Interviewer: Which surface does this minibinder cover? Its target is a DUF7678 domain-containing protein from Selenomonas.

The target sequence is: MYTHGTIQIENETFTYDAKHFDEPSEYGIEGGRISKLGIRKGREVVLNYDRGWVIEPETEGAQLALLAICQKLN

The starting binder is: MNLQKELVKEVKKLLRKNKGKFSKEAKKLIEKYAIKTAERIAKADKKEAKKLRKSFKRMLRKFFELTGLKIQ

Structure prediction before any mutation:
């Protein structure tokens, strides 16, 4: 299942694309249901997970976006 | 004295107090980032350590707001 969306964190807008399932797996973020996730702020990729970390979030905004998406889709 | 352990302990207590409000994955990530922040605090001077703690707590407050919870 694929979900595309936006998430607003204060004055910052992040866009995301997620591949997720109805069941957790070892390939999911923290063993969860999200097997692929890309988060962007404008043109910048701030997070990329593809059955493993490719780009870990480095800023509070990116980390908060990840937390919100995990809470929403898991 | 042991600011690293104090932050992690505070975060774990807060997560236990709000059991069932967060996905398992979000809880794990919050704990991971608390540990990373605590490691940075342990290596920082007093001024930077205060900023790191404040910044992390602000992020948690924003996350709680997104879930409809208030930090007491």
């Amino acid at each position: 299942m694929y979900t595309h969306g936006t998430i607003q964190i204060e004055n910052e807008t992040f866009t995301y694309d997620a591949k997720h399932f109805d069941e957790p797996s070892e390939y999911g973020i923290e063993g969860g249901r999200i097997s692929k996730l890309g988060i962007r702020k404008g043109r910048e990729v701030v997070l990329n997970y593809d059955r493993g970390w490719v780009i870990e979030p480095e800023t509070e905004g990116a980390q908060l976006a990840l937390l919100a998406i995990c809470q929403k889709l898991n | 004295m042991n600011l690293q352990k104090e932050l992690v302990k505070e975060v774990k207590k807060l997560l236990r107090k709000n059991k069932g409000k967060f996905s398992k994955e979000a809880k794990k990530l919050i704990e991971k980032y608390a540990i990373k922040t605590a490691e940075r605090i342990a290596k920082a001077d007093k001024k930077e350590a205060k900023k790191l703690r404040k910044s992390f707590k602000r992020m948690l407050r924003k996350f709680f707001e997104l879930t409809g919870l208030k930090i007491q």

Designer: The binder's second and third helices cover a target helix running from Glu60 to Gln71, with leucines in the middle and acidic loops nearby. All structures and binding outcomes here are computed predictions, not measurements.

Interviewer: What does Tyr33Thr do in the binder's second helix?

Designer: Predicted binding is reduced. Tyrosine rests against target Gln63, which the shorter threonine hardly reaches. The pose shifts, and binder Lys32 loses its salt bridge to target Glu56. The starting design remains the parent, which only an improved mutant replaces.

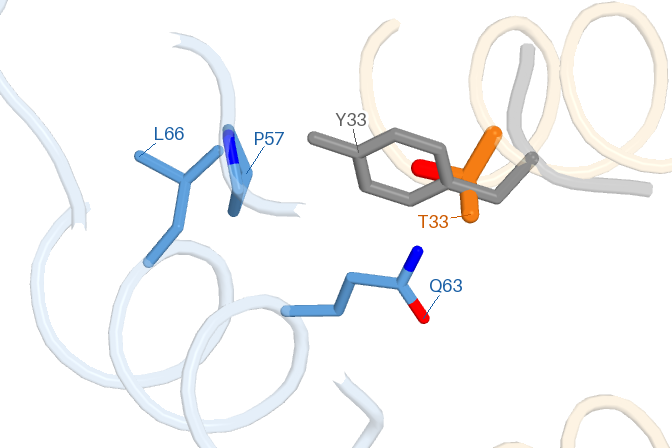
Tyr33Thr near target Gln63, with the old side chain gray, the new one orange and target residues blue. In every panel, a dashed line is a polar contact in that particular model; the description keeps to bonds found in a majority of the models.

Interviewer: And Phe56His, in the third helix?

Designer: This mutant is predicted to bind more weakly. Neither residue steadily touches the target, though binder Phe63 loses contact with target Gln71. The more polar histidine may disturb the binder's own packing.

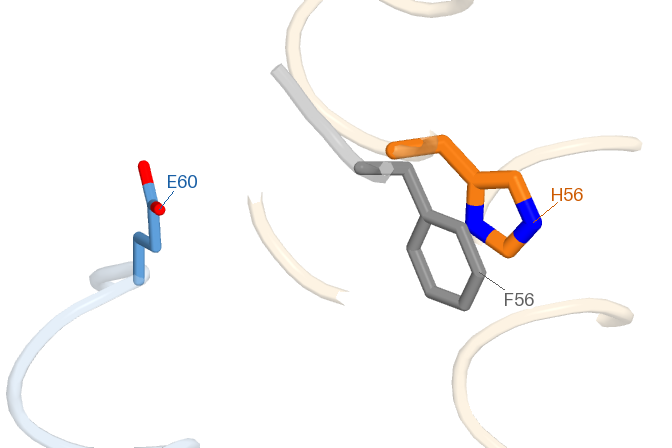
Phe56His near target Glu60.

Interviewer: How about Glu25Leu with Ala26Asp, early in the second helix?

Designer: Predicted binding is greatly reduced. Leucine keeps target Glu30 but trades Gly32 and Asn74 for Cys70, and binder Ser23 loses its backbone hydrogen bond to target Gln71. Aspartate, like alanine, only grazes target Leu67 and Gln71. A charge beside that leucine may be costly, but neither substitution is isolated.

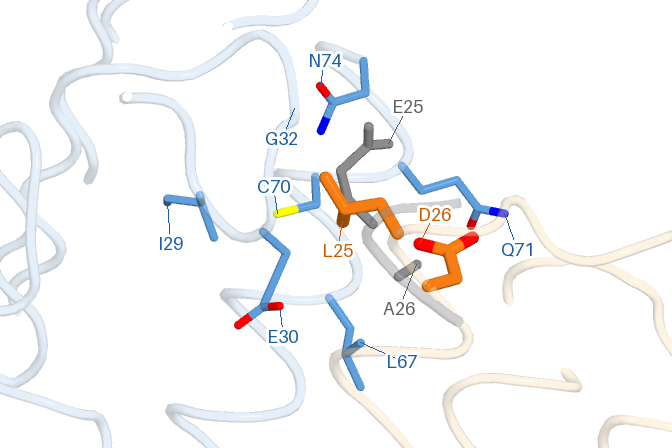
Glu25Leu and Ala26Asp near target Glu30, Leu67, Cys70 and Gln71.

Interviewer: What about Leu66Ile, in the binder's third helix?

Designer: Predicted binding is improved. The side chain switches from target Leu64 to Ile9, so its different branching may suit this hydrophobic patch. Binder Glu25 also gains a hydrogen bond to the target's Arg33 backbone, and Lys32 a salt bridge to target Glu30. This becomes the parent.

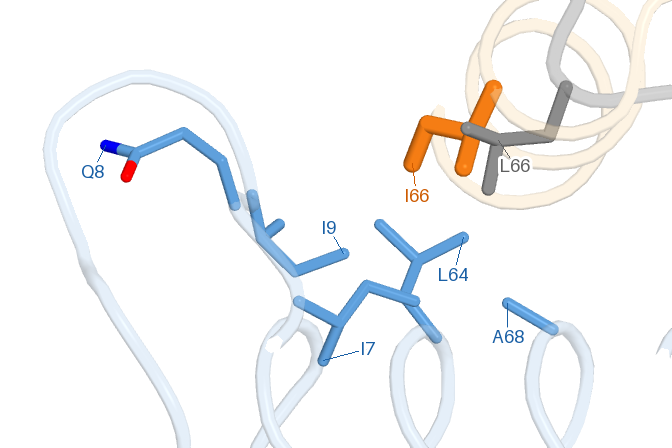
Leu66Ile near target Ile9 and Leu64.

Interviewer: And Lys32Leu with Phe63Tyr?

Designer: The pair is predicted to diminish binding sharply. Leucine gives up lysine's salt bridges to target Glu30 and Glu56. Tyrosine keeps phenylalanine's contact with target Leu67 and hydrogen-bonds to Gln71, but leaves Ala68. Either the lost charge or the added hydroxyl could be responsible.

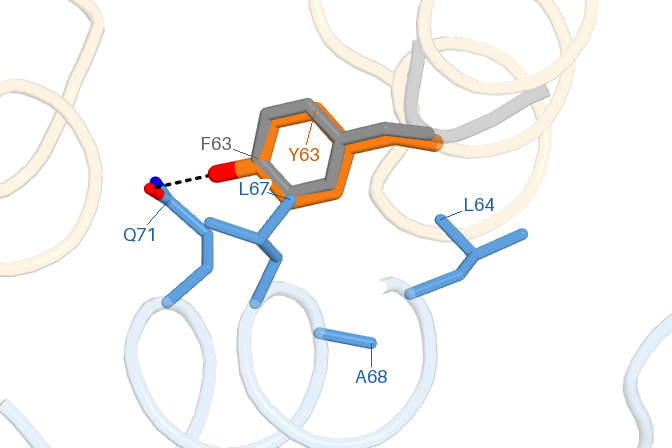
Phe63Tyr near target Leu67, Ala68 and Gln71.

Interviewer: How does Tyr33His fare?

Designer: It is far inferior by the score. As with threonine, contact with target Gln63 fades and binder Lys32 parts from target Glu56. Both results suggest that this position needs tyrosine's reach, which a smaller ring cannot supply.

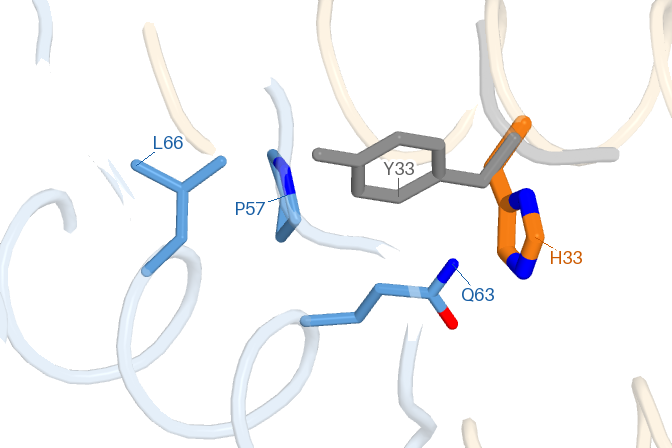
Tyr33His near target Pro57, Gln63 and Leu66.

Interviewer: What happens with Phe22Ile and Glu25Pro?

Designer: The mutant is predicted to bind more tightly, and both substitutions carry forward. Loop position 22 only brushes target Gln71 either way. Proline settles against target Asn74, replacing glutamate's contacts with Gly32, Arg33 and Cys70, while binder Ser55 gains a hydrogen bond to target Glu60. Proline often suits a helix's first turn and may steady this one, though the credit cannot be divided.

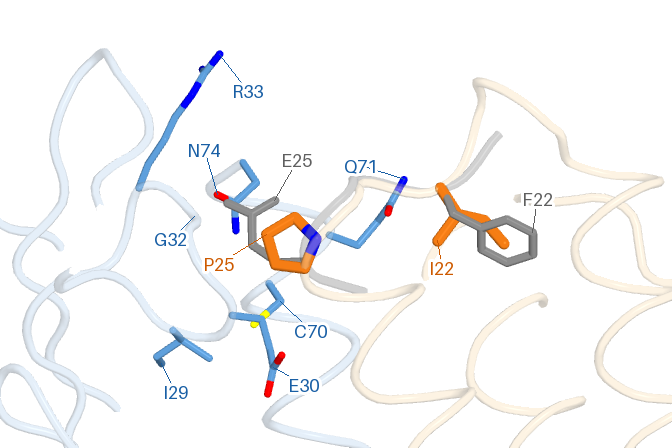
Phe22Ile and Glu25Pro near target Gly32, Gln71 and Asn74.

Interviewer: And Ser55Thr with Phe63His, both in the third helix?

Designer: Predicted binding is much reduced. Threonine drops serine's hydrogen bond to target Glu60. Histidine keeps target Leu67 and Ala68 but loses Leu64 and Gln71. A polar ring plausibly suits this leucine-rich surface poorly, although either substitution could matter.

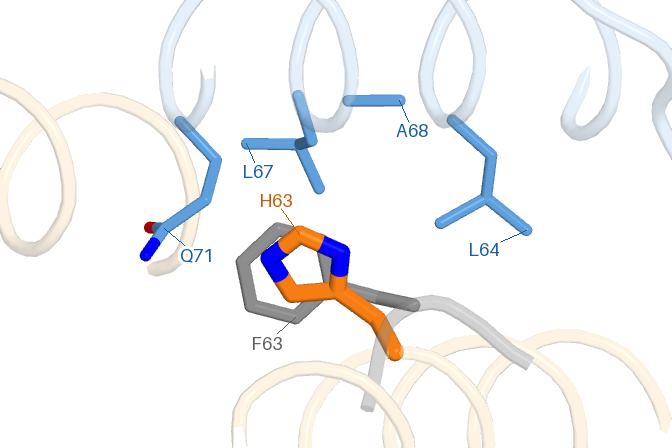
Phe63His near target Leu64, Leu67, Ala68 and Gln71.

Interviewer: What do Lys21Leu and Ala26Thr do?

Designer: They are predicted to diminish binding greatly. Position 21 keeps its backbone hydrogen bond to target Gln71. Where alanine made only glancing contact, threonine bonds to that glutamine's backbone, yet binder Ser23 loses its bond to target Cys70. Position 26 may have little room, which would also fit the aspartate mutant.

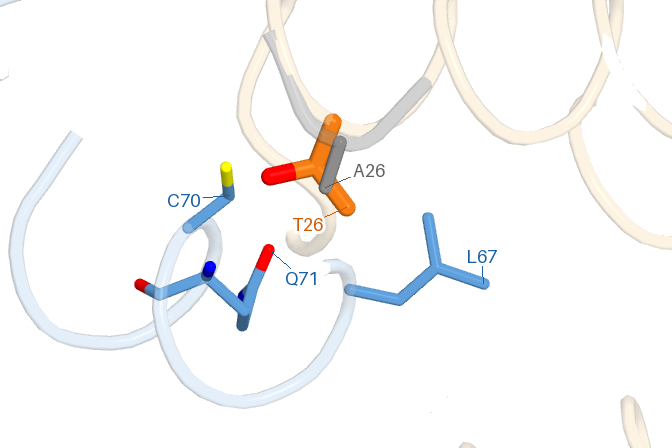
Ala26Thr near target Leu67, Cys70 and Gln71.

Interviewer: How about Ser23Thr with Lys62Arg?

Designer: Predicted binding is essentially unchanged, so the parent stays. Threonine preserves serine's hydrogen bonds to target Cys70 and Gln71 and adds packing against Gln71 and Asn74. Arginine, like lysine, pairs with target Glu10 and touches Leu64. Both conserve the original chemistry.

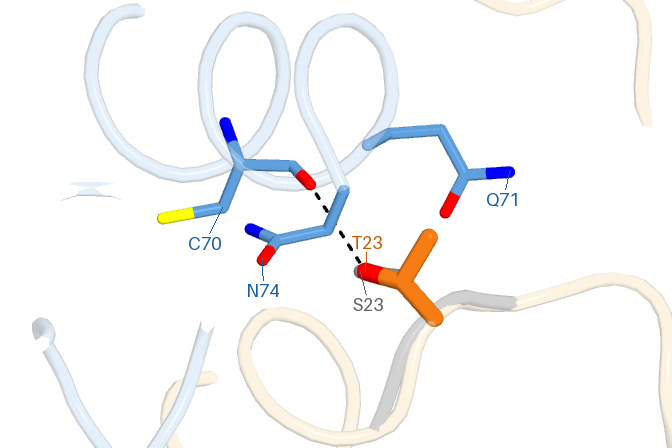
Ser23Thr near target Cys70, Gln71 and Asn74.

Interviewer: And Lys5Glu, Ala49Gly and Lys62Gln together?

Designer: They are predicted to boost binding, and this mutant becomes the parent. Glutamine replaces the salt bridge to target Glu10 with a hydrogen bond and stays against Leu64. Binder Phe56 gains a backbone hydrogen bond to target Glu60. Positions 5 and 49, in the first and third helices, make no lasting target contact, but indirect contributions remain possible.

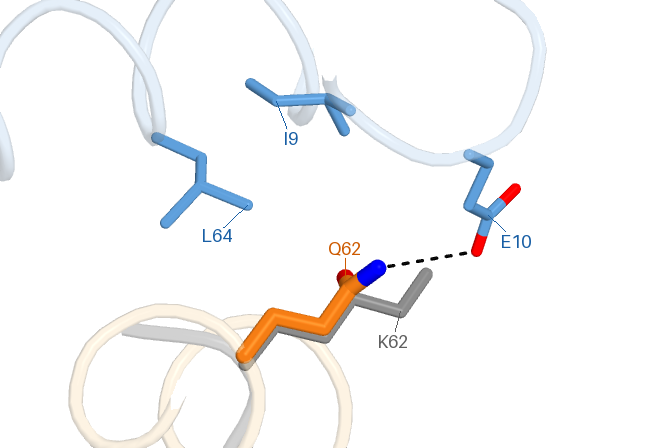
Lys62Gln near target Glu10 and Leu64.

Interviewer: What does Arg58Glu do in the third helix?

Designer: Predicted binding is about the same, and the parent keeps arginine. A salt bridge to target Glu10 gives way to neighbouring negative charges, which ought to repel. The contacts do not explain this tolerance.

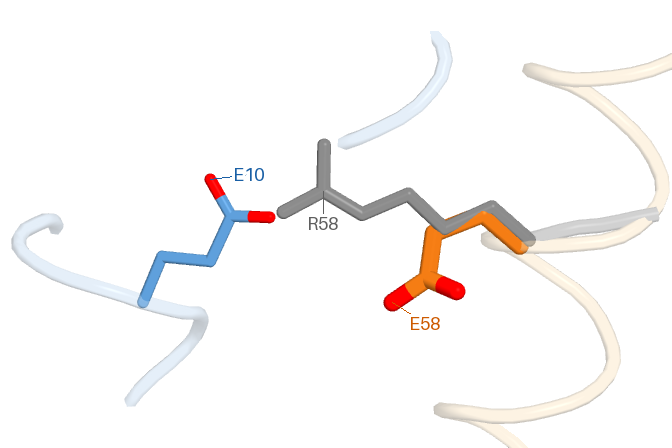
Arg58Glu near target Glu10.

Interviewer: What about Ser23Pro, Lys32Glu and Phe56Tyr?

Designer: The mutant is far inferior by the score, and it cannot be reliably placed on the target. Proline lacks the hydroxyl and backbone hydrogen that serine can offer target Cys70 and Gln71. Glutamate could repel target Glu56, lysine's former partner, and tyrosine adds a hydroxyl at position 56. Their separate effects are unknown.

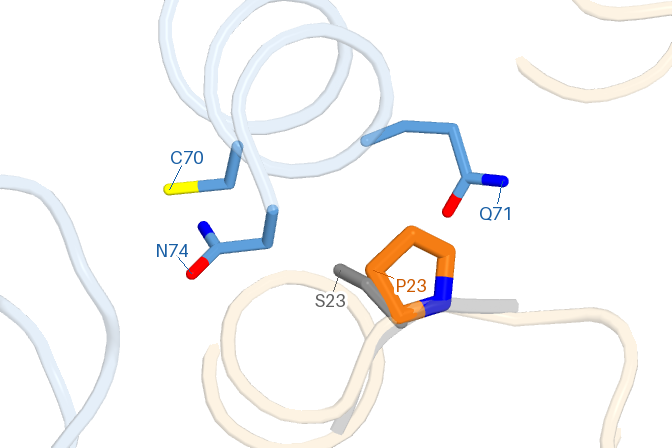
Ser23Pro laid onto the parent's pose, near target Cys70, Gln71 and Asn74.

Interviewer: And Leu29Phe, Gln62Lys and Phe63Tyr?

Designer: Predicted binding is sharply reduced, again without a trustworthy bound arrangement. In the parent, Leu29 and Phe63 both meet target Leu67, so enlarging them may crowd the interface. Lysine at 62, facing target Glu10, is accommodated in earlier parents and seems a less likely cause.

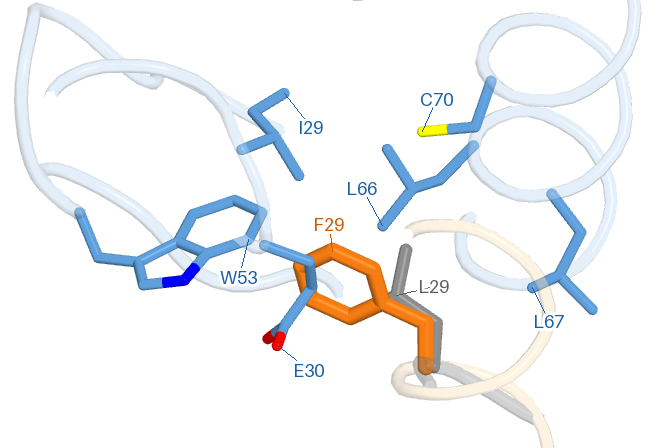
Leu29Phe laid onto the parent's pose, near target Glu30, Leu66 and Leu67.

Interviewer: How do Met59Ser and Leu69Asn fare?

Designer: This mutant is predicted to bind far more weakly. Methionine lies across target Glu60 and Leu64, whereas serine only hydrogen-bonds to Glu60. Binder Phe56 also loses its backbone bond to that glutamate. Loop position 69 scarcely reaches target Gln71 in either form. Lost hydrophobic packing is a plausible cause, though both substitutions add polarity.

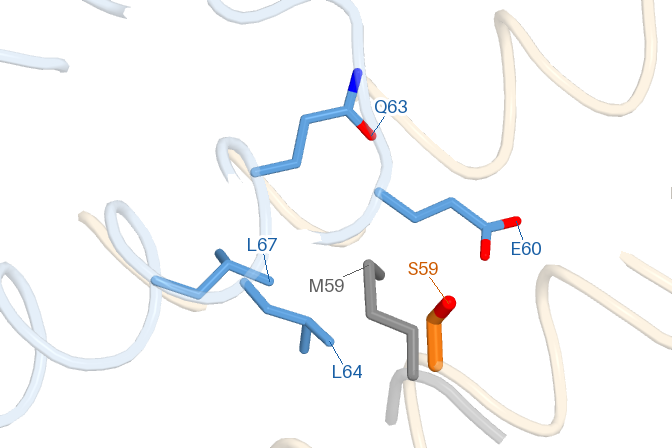
Met59Ser near target Glu60 and Leu64.

Interviewer: What happens with Leu29Phe, Ile30Met and Leu69Ala?

Designer: Predicted binding is greatly reduced. Phenylalanine keeps leucine's contacts with target Glu30, Leu66 and Leu67 and adds Ile29, Trp53 and Cys70. Methionine, like isoleucine, meets target Leu67, and alanine loses a faint contact with Gln71. Meanwhile binder Phe63 leaves target Ala68 and Gln71, so extra bulk in one helix may unseat the other. No substitution is isolated here.

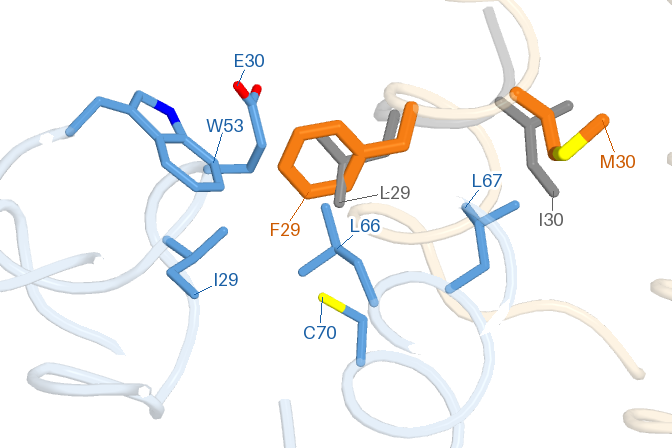
Leu29Phe and Ile30Met near target Trp53, Leu66, Leu67 and Cys70.

Interviewer: Which design is best overall?

Designer: The one carrying Lys5Glu, Phe22Ile, Glu25Pro, Ala49Gly, Lys62Gln and Leu66Ile. It is predicted to bind far more tightly than the start, with a confidently modelled interface.

Its sequence is: MNLQEELVKEVKKLLRKNKGKISKPAKKLIEKYAIKTAERIAKADKKEGKKLRKSFKRMLRQFFEITGLKIQ

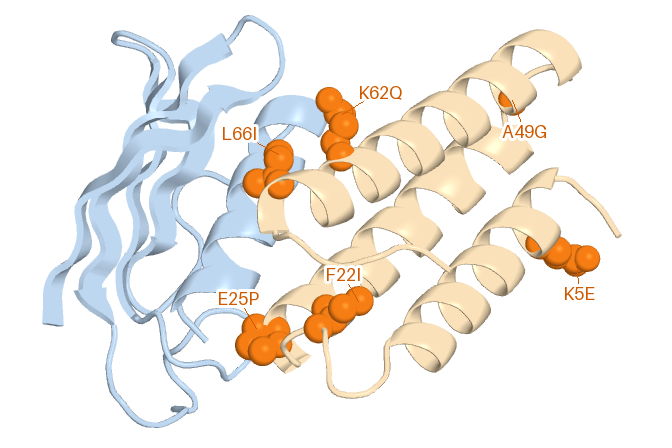
The final complex, with the target pale blue, the binder pale orange and side chains that differ from the start as orange spheres.

Interviewer: So what does this target want from a binder?

Designer: The predictions favor hydrophobic side chains over the target's helical leucines: binder Leu29, Ile30, Met59, Phe63 and Ile66. Around them, they favor tyrosine at 33 against target Gln63, lysine at 32 near target Glu56, and serine or threonine at 23 to bond with target Cys70 and Gln71. The best design also has Pro25 starting its second helix, with Ser55 and Gln62 hydrogen-bonding to target glutamates. A positive charge facing target Glu10 appears dispensable.

They disfavor shrinking binder Tyr33 or putting histidine at 56. Less certainly, because these substitutions come in combinations, they disfavor extra bulk at 26 or 29, serine at 59 and polar rings at 63, even when these bring new contacts.